# Fitting an antibody to an acyl carrier protein

How do you cover a greasy patch that is ringed with charges? That is the problem posed by this site on an acyl carrier protein from Paenibacillus. Exposed isoleucines, valines and a leucine lie among acidic and basic side chains, and a binder that pushes water away from one kind must also accommodate the other.

The target sequence: MEIDERIKPCITGIFRHRIEVDEQTNLLKVGVDSINFIRIVVALEEEFDIEIMDAAVKLDNFTSLPRIRSLIAGYLEQRGAGNE

The starting antibody variable domains: VH: EVQLQESGPSLVKPSQTLSLTCSVTGDPSRKDAWSWIRKFPGNKLEYMGYILYRGITDYHPSLKSRISITRDTSKNQHYLQLSSVTTEDTATYYCANLQDDYWGEGTLVTVSA VL: DIVLTQSPATLSVTPGDSVSLSCRASQSVGYSLHWYQQKSHESPRLLIKYASERMSGIPSRFSGSGSGTDFTLSINSVETEDFGMYFCQQSLQSPLTFGGGTKLEIK

Here is the predicted structure of the unmutated complex.
């Protein structure tokens, strides 16, 4: 129901094995890194039909669920603000 | 199957710019990262940098003032430029996709007067 | 930069021996440590990704273990085709870095 439930598969889907992601999960410790984080970016852009700005495409923004949520919420708020 | 191949001059003079092309064939992923790595005499590997599908780059800090990685998506090519070369830049240069373990054959570039 | 220190620099062995190659990181890289093989006049080939995940087509005599700062590549019963250079590489943070390598050579 929350955007979190749409975000989580974009993260977990880049791995061949199950991982669990919650508020406390340090994504660097479960295997997100400088090589594979771009696959999370792509998955998020496809899921939410957005284009994450170039300045935000850096590993530091994808190290936790709260950081990813904050990034995505900004784009969704921007879309909703344009609806009038 | 994805294949990578480096091309460019094998001899460059000191202070000149080294320019290489990586050509990618075989249906590469359109949203991926493409890296340049070099191997020095003595079997030392150095990551130089990468370019992402939107042109975003990451460079090794020691090279940041001299390196440029660019691309032409219509040709499936990406390019390395390394300016102000010295003999210390003599190496075999590889282009690679580290995500899926695709490497070119490598090209030896000798920097010599 | 994260420095990866490989030891030993050279391993001289007879085919059939079992060996372990060490890679130590200057700070934790979690599981973001990979092992490459490079034979003379060839491009590097990824053997093990993310510490222990053997790549498709890599013989089961290769295995990896470790996390954080200490990692091991094990080769059980070395074959003549295994001689060459072995490099570890970390991908946790930029710049990506390689270890100095271990040369596996015939005794």
């Amino acid at each position: 129901m929350e955007i979190d439930e749409r975000i989580k598969p974009c993260i977990t889907g880049i791995f061949r094995h199950r991982i669990e992601v919650d508020e406390q999960t340090n994504l660097l410790k479960v295997g997100v890194d400088s090589i594979n984080f771009i696959r999370i970016v792509v998955a998020l852009e496809e899921e939410f039909d957005i284009e994450i700005m170039d300045a935000a495409v850096k590993l530091d923004n994808f190290t936790s669920l709260p950081r990813i949520r904050s990034l995505i919420a900004g784009y969704l708020e921007q879309r909703g603000a344009g609806n009038e | 199957e994805v294949q990578l191949q480096e091309s460019g001059p094998s001899l460059v003079k000191p202070s000149q710019t080294l320019s290489l092309t990586c050509s990618v064939t075989g249906d590469p992923s359109r949203k991926d990262a493409w890296s340049w790595i070099r191997k020095f005499p003595g079997n030392k590997l150095e990551y130089m940098g990468y370019i992402l599908y939107r042109g975003i780059t990451d460079y090794h800090p020691s090279l940041k003032s001299r390196i440029s990685i660019t691309r032409d998506t219509s040709k499936n090519q990406h390019y390395l430029q390394l300016s102000s070369v010295t003999t210390e830049d003599t190496a075999t240069y590889y282009c690679a996709n580290l995500q899926d373990d695709y490497w070119g054959e490598g090209t030896l570039v000798t920097v010599s007067a | 930069d994260i420095v990866l220190t490989q030891s030993p620099a050279t391993l001289s062995v007879t085919p059939g021996d079992s060996v372990s190659l060490s890679c130590r990181a200057s700070q934790s890289v979690g599981y973001s440590l990979h092992w490459y093989q490079q034979k003379s006049h060839e491009s590097p080939r990824l053997l093990i990704k993310y510490a222990s995940e053997r790549m498709s087509g890599i013989p089961s005599r290769f295995s990896g273990s470790g996390s954080g700062t200490d990692f091991t590549l094990s080769i059980n019963s070395v074959e003549t085709e295994d001689f060459g250079m072995y490099f570890c590489q970390q991908s946790l943070q930029s710049p990506l870095t390689f270890g100095g390598g271990t040369k596996l050579e015939i005794k």

Every structure and binding outcome here comes from computation rather than measurement. Binder residues carry HC (heavy chain) or LC (light chain), and all others belong to the target. Numbering is sequential along each chain. Each mutant is compared with the parent sequence, the best design up to that point.

## The light chain around target Leu28 and Asp33

LC Gly30, in the first LC binding loop, makes no lasting contact with the target. Is it true that tyrosine in its place would leave predicted binding unaffected? No, predicted binding rises sharply, and this mutant becomes the parent sequence. The new ring rests against Leu28 and Lys29, probably covering nonpolar surface that glycine cannot reach.

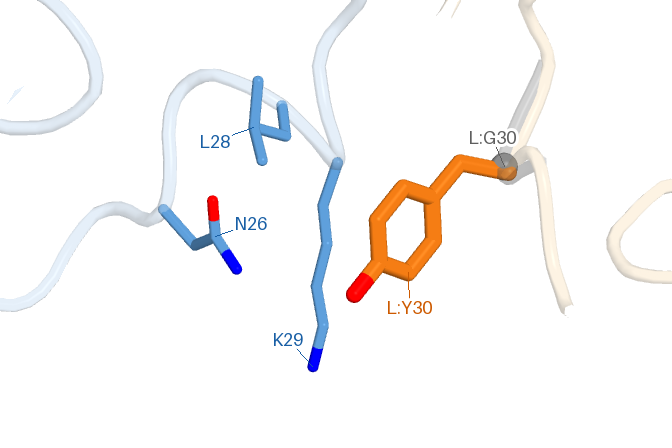
Tyrosine (new, orange) in place of LC Gly30 (old, gray), beside target Asn26, Leu28 and Lys29 (blue). Throughout, dashed lines are the polar contacts of just the one model drawn; a bond that most other predictions lack is treated as absent in the text.

HC Asp32 forms a salt bridge with Arg39, while LC Tyr30 covers Leu28 and Lys29. Would glutamate in place of HC Asp32, with glycine in place of LC Tyr30, strengthen the modelled grip? No, it is predicted to weaken greatly. The glutamate only grazes Arg39, and the glycine loses the ring's contacts. Undoing the earlier gain may be explanation enough.

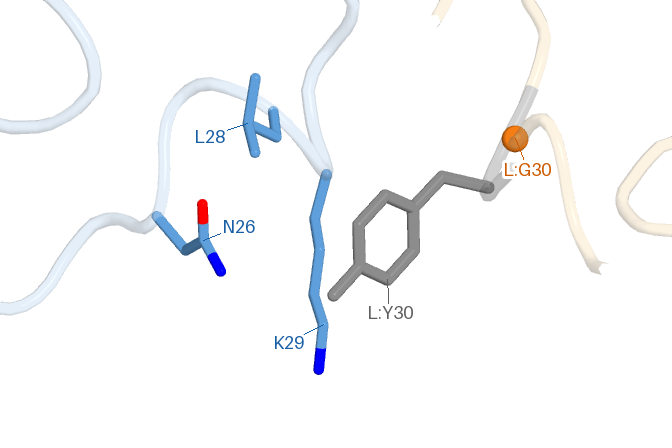
Glycine in place of LC Tyr30, beside target Leu28 and Lys29.

LC Ser32 lies against Asp33, and LC Ser91 hydrogen-bonds to that residue while touching Ile35. How does arginine in place of LC Ser32, with isoleucine in place of LC Ser91, change computed affinity? It falls steeply, so the parent sequence stands. Arginine gains a salt bridge to Asp33, but isoleucine cannot supply the serine's hydrogen bond. That loss, or the added bulk, may outweigh the new charge pair.

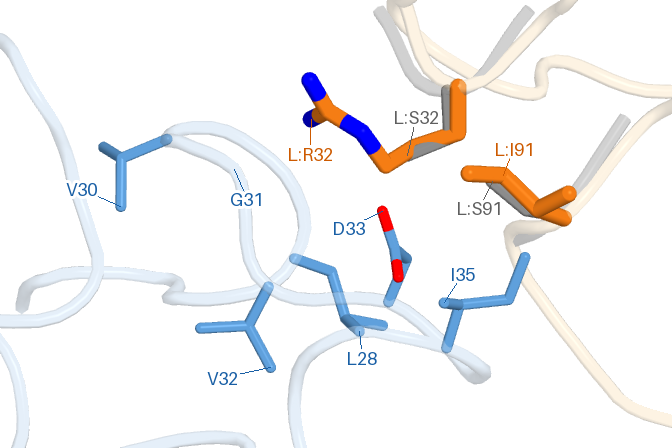
Arginine in place of LC Ser32 and isoleucine in place of LC Ser91, near target Gly31, Asp33 and Ile35.

LC Tyr50 hydrogen-bonds to Asp33 and Asn36, and LC Tyr30 sits on Leu28 and Lys29. How would predicted binding shift with methionine in place of LC Tyr50 and tryptophan in place of LC Tyr30? It hardly shifts, and neither mutation is kept. Tryptophan covers the same residues, while methionine gives up the hydrogen bonds and touches Gly31. Those bonds seem dispensable, unless the larger ring offsets their loss.

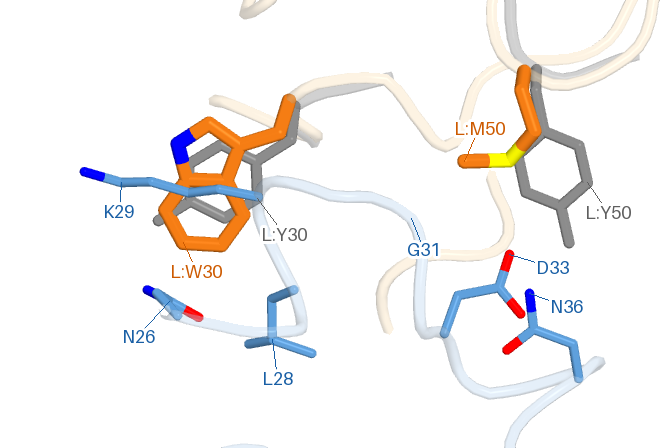
Tryptophan in place of LC Tyr30 and methionine in place of LC Tyr50, near target Leu28, Lys29, Gly31 and Asp33.

In the third LC loop, LC Ser91 bonds to Asp33 and LC Leu96 leans on Ile35. In which direction does alanine in place of LC Ser91, with phenylalanine in place of LC Leu96, push predicted binding? Downward. The phenylalanine meets Ser34 and Ile35, but Asp33 loses its hydrogen bonds from LC positions 91 and 50, gaining one from LC His34. Both mutants lacking the LC Ser91 hydroxyl fare poorly, suggesting that it matters, although neither isolates it.

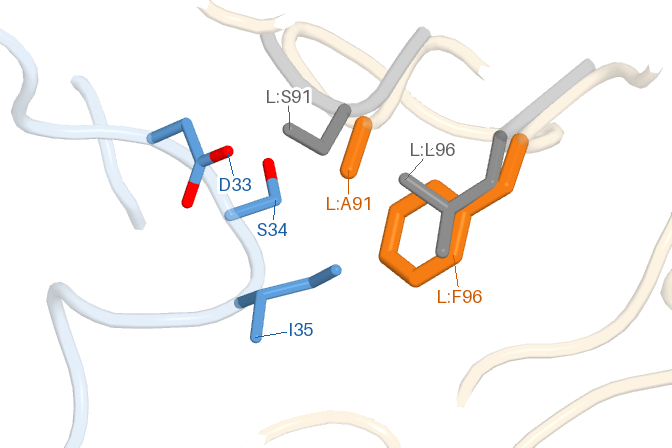
Alanine in place of LC Ser91 and phenylalanine in place of LC Leu96, near target Asp33, Ser34 and Ile35.

## The heavy chain around target Arg39 and Glu45

HC Asp32 pairs with Arg39, and LC Gln93 just brushes Ser34. Does glutamine in place of HC Asp32, with leucine in place of LC Gln93, weaken or strengthen the modelled grip? Neither: it is essentially unchanged, and the parent sequence stays. The salt bridge disappears and the leucine only skims Ser34 and Leu59, so this charge pair probably contributes little overall.

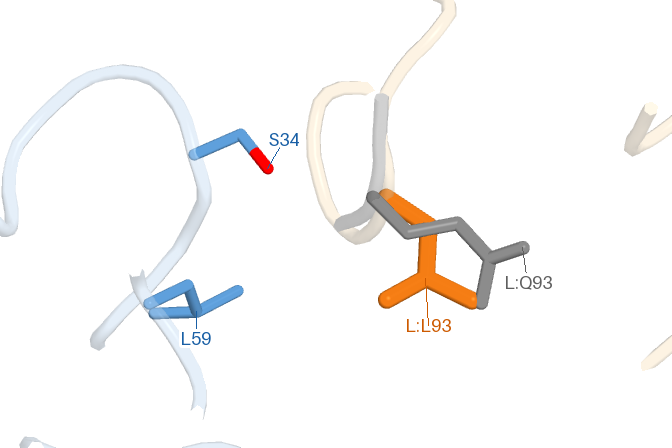
Leucine in place of LC Gln93, near target Ser34 and Leu59.

HC Arg30, in the first HC loop, has no stable partner on the target. Is it true that lysine in its place would leave predicted binding unaffected? Yes, essentially, and the mutation is not kept. Lysine preserves the charge and likewise finds no lasting contact.

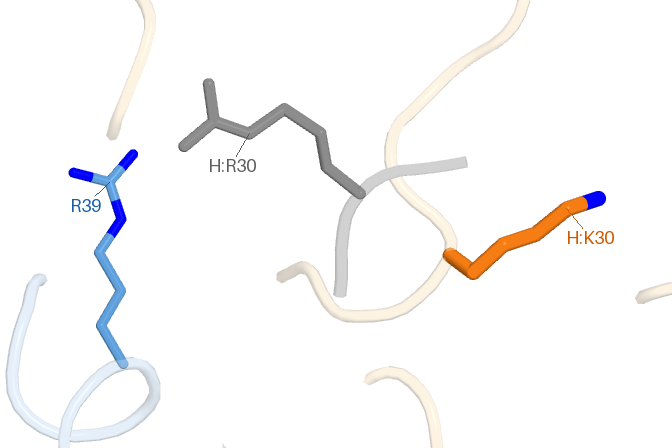
Lysine in place of HC Arg30, with target Arg39.

HC Arg54, in the second HC loop, forms salt bridges with Glu45, Glu51 and Asp54 and hydrogen-bonds to the Ile52 backbone. Would lysine in its place strengthen the modelled grip? No, it stays roughly where it was, so arginine remains. Lysine keeps the links to Glu45 and Ile52 and adds contact with Val57. A positive charge in this acidic patch may matter more than its exact partners.

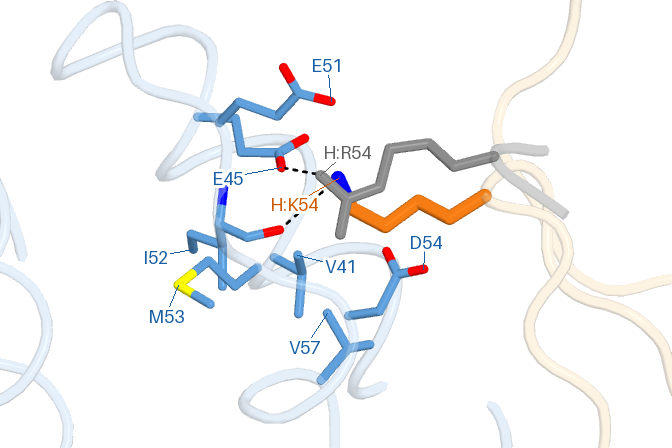
Lysine in place of HC Arg54, near target Glu45, Glu51, Ile52, Asp54 and Val57.

HC Arg54 holds that acidic patch, while LC Tyr30 covers Leu28 and Lys29. How does tyrosine in place of HC Arg54, with glutamine in place of LC Tyr30, change computed affinity? It drops a long way. The new tyrosine hydrogen-bonds to Glu45 but forms no salt bridges, and neighbouring HC Tyr53 loses Val42 and Glu45. Glutamine reaches Lys29 but not Leu28. Both mutations plausibly contribute.

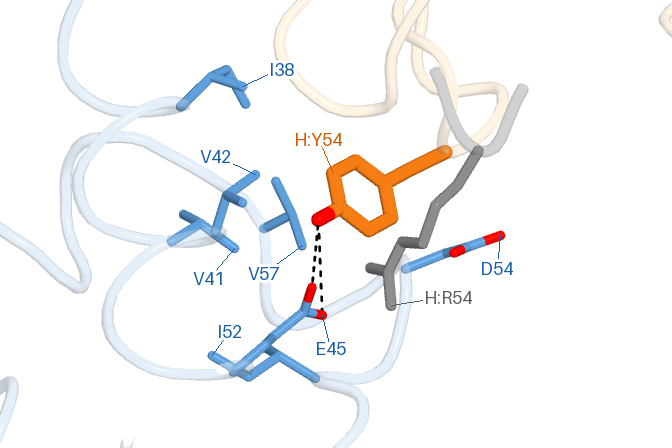
Tyrosine in place of HC Arg54, near target Val42, Glu45 and Asp54.

HC Asp100, in the third HC loop, forms a salt bridge with Arg39, and LC Tyr31 grazes Lys29. How would predicted binding shift with asparagine in place of HC Asp100 and serine in place of LC Tyr31? It strengthens, and both mutations join the parent sequence. Asparagine scarcely reaches Arg39, serine has no stable contact, and HC Lys31 now lies against Arg39. These contacts do not readily explain the gain, and neither mutation can claim it alone.

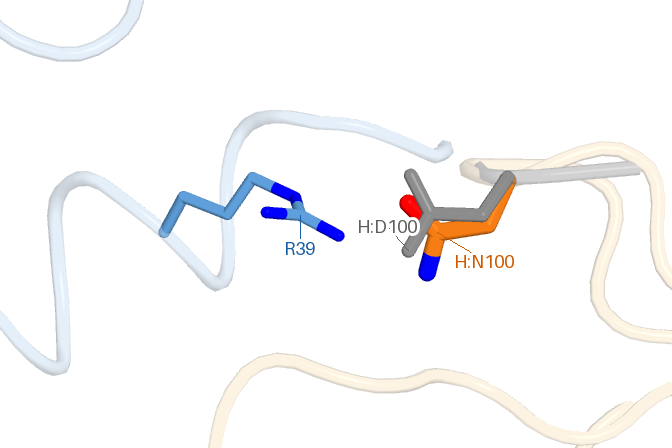
Asparagine in place of HC Asp100, beside target Arg39.

## The loops over target Val57, Ile35 and Ser34

HC Ile56 rests on Asp54 and Val57, and LC Tyr30 on Leu28 and Lys29. In which direction does histidine in place of HC Ile56, with isoleucine in place of LC Tyr30, push predicted binding? Downward. Histidine adds hydrogen bonds to Glu45, Asp54 and the Ile52 backbone, while the new isoleucine misses Lys29. The extra bonds may not repay the cost of taking polar groups out of water, or of losing the tyrosine ring.

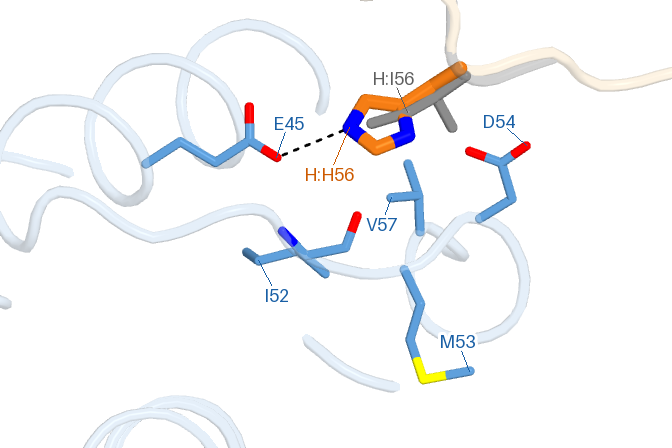
Histidine in place of HC Ile56, with the old binder laid onto the new pose, near target Glu45, Ile52, Asp54 and Val57.

HC Leu98 now only brushes Ile35, while LC Leu92 touches Leu28 and bonds to Ser34 through its backbone. Does phenylalanine in place of HC Leu98, with isoleucine in place of LC Leu92, weaken or strengthen the modelled grip? It weakens it. The ring meets Ser34 and Ile35, and isoleucine touches Leu28 and Asp33, but Ser34 loses its hydrogen bonds from LC position 92 and HC Tyr50. The altered shapes may disturb the local fit.

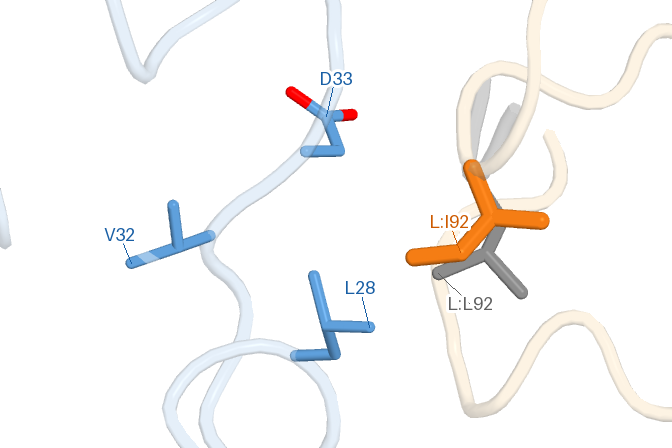
Isoleucine in place of LC Leu92, near target Leu28, Val32 and Asp33.

The parent sequence still has those leucines, by Ile35 and Leu28. Is it true that valine in place of HC Leu98 and lysine in place of LC Leu92 would leave predicted binding unaffected? No, it drops. Valine settles against Ile35, and lysine keeps the backbone bond to Ser34 but abandons Leu28. Lost nonpolar contact is a plausible cause, though the valine may share the blame.

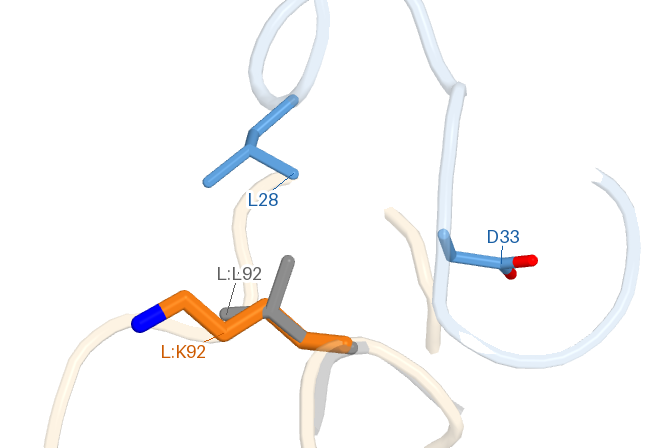
Lysine in place of LC Leu92, near target Leu28 and Asp33.

HC Ile56 lies on Asp54 and Val57, and HC Leu98 skims Ile35. Would histidine in place of HC Ile56, with phenylalanine in place of HC Leu98, strengthen the modelled grip? No, it is predicted to be far weaker. The ring contacts Ile35, but this time histidine hardly reaches the target. As in the other HC Phe98 mutant, HC Tyr50 loses Ser34, and HC Lys31 and HC Asp32 lose Arg39, suggesting that the ring displaces its surroundings.

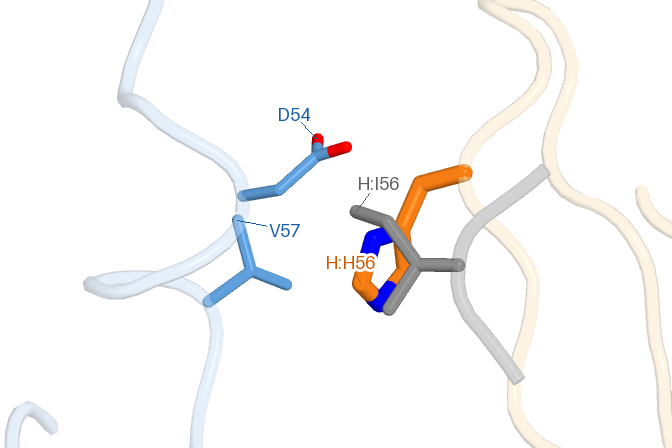
Histidine in place of HC Ile56, near target Asp54 and Val57.

HC Asp32 pairs with Arg39, and HC Arg54 with Glu45, Glu51 and Asp54. How does threonine in place of HC Asp32, with glutamine in place of HC Arg54, change computed affinity? It lowers it. Threonine finds no steady partner, and glutamine hydrogen-bonds to Glu45 and the Ile52 backbone without forming salt bridges. Since an earlier mutant tolerates losing HC Asp32, the missing positive charge is the likelier cause.

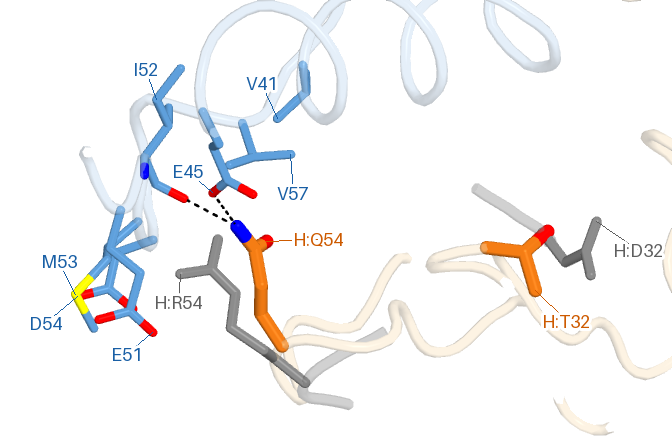
Glutamine in place of HC Arg54 and threonine in place of HC Asp32, with target Glu45, Glu51, Ile52 and Asp54.

HC Asp101 has no lasting target contact, and LC Ser94 lightly touches Ser34. How would predicted binding shift with glycine in place of HC Asp101 and leucine in place of LC Ser94? It strengthens, and both mutations are kept. Leucine fits against Ser34, and LC Ser32 regains a hydrogen bond to Asp33. A closer fit there may explain the gain, although the glycine, itself out of contact, could help by changing its loop's shape or charge.

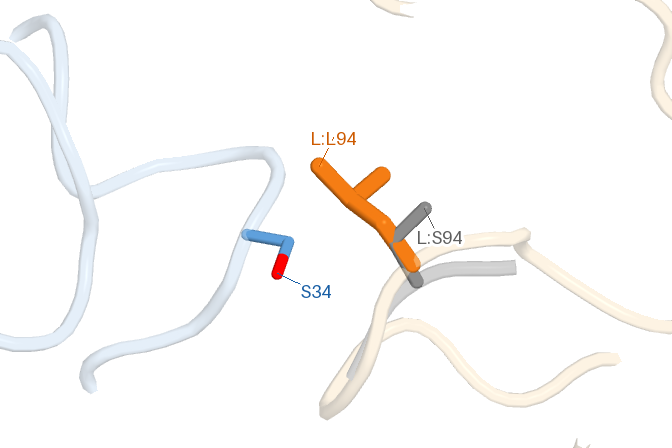
Leucine in place of LC Ser94, beside target Ser34.

## The whole interface

That last mutant is the best design overall, with a confidently modelled interface and far better predicted binding than the start. It carries tyrosine in place of LC Gly30, serine in place of LC Tyr31, leucine in place of LC Ser94, asparagine in place of HC Asp100 and glycine in place of HC Asp101.

Its sequence: VH: EVQLQESGPSLVKPSQTLSLTCSVTGDPSRKDAWSWIRKFPGNKLEYMGYILYRGITDYHPSLKSRISITRDTSKNQHYLQLSSVTTEDTATYYCANLQNGYWGEGTLVTVSA VL: DIVLTQSPATLSVTPGDSVSLSCRASQSVYSSLHWYQQKSHESPRLLIKYASERMSGIPSRFSGSGSGTDFTLSINSVETEDFGMYFCQQSLQLPLTFGGGTKLEIK

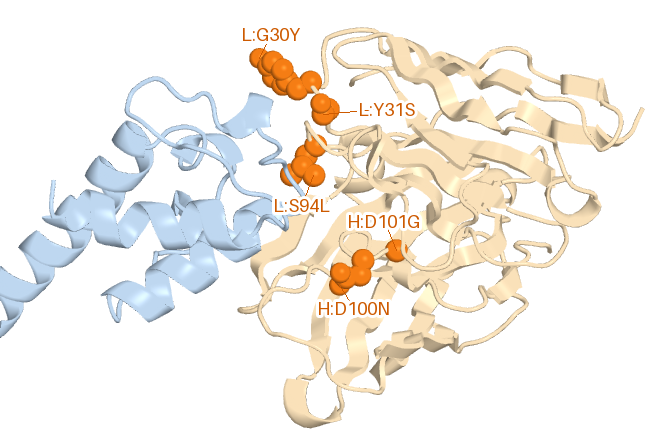
The final complex, with the target pale blue, the binder pale orange and the side chains that differ from the start as orange spheres.

The predictions most clearly favor an aromatic ring at LC position 30 over Leu28 and Lys29, the only gain traced to a single mutation. Mostly from paired mutations, they also favor a positive side chain at HC position 54 facing the acidic patch, small hydroxyl groups at LC positions 32 and 91 beside Asp33, and leucine at LC positions 92 and 94. HC Ile56 by Val57 and HC Leu98 by Ile35 appear worth keeping. HC Leu52, HC Tyr53 and HC Gln99 cover the stretch from Ile35 to Val42, but remain untested.

The models disfavor designs that crowd Asp33, neutralize HC position 54, or put phenylalanine at HC position 98 or histidine at HC position 56. Acidic partners for Arg39 seem individually optional, and an added salt bridge or hydrogen bond is no guarantee of better predicted binding when the fit suffers elsewhere.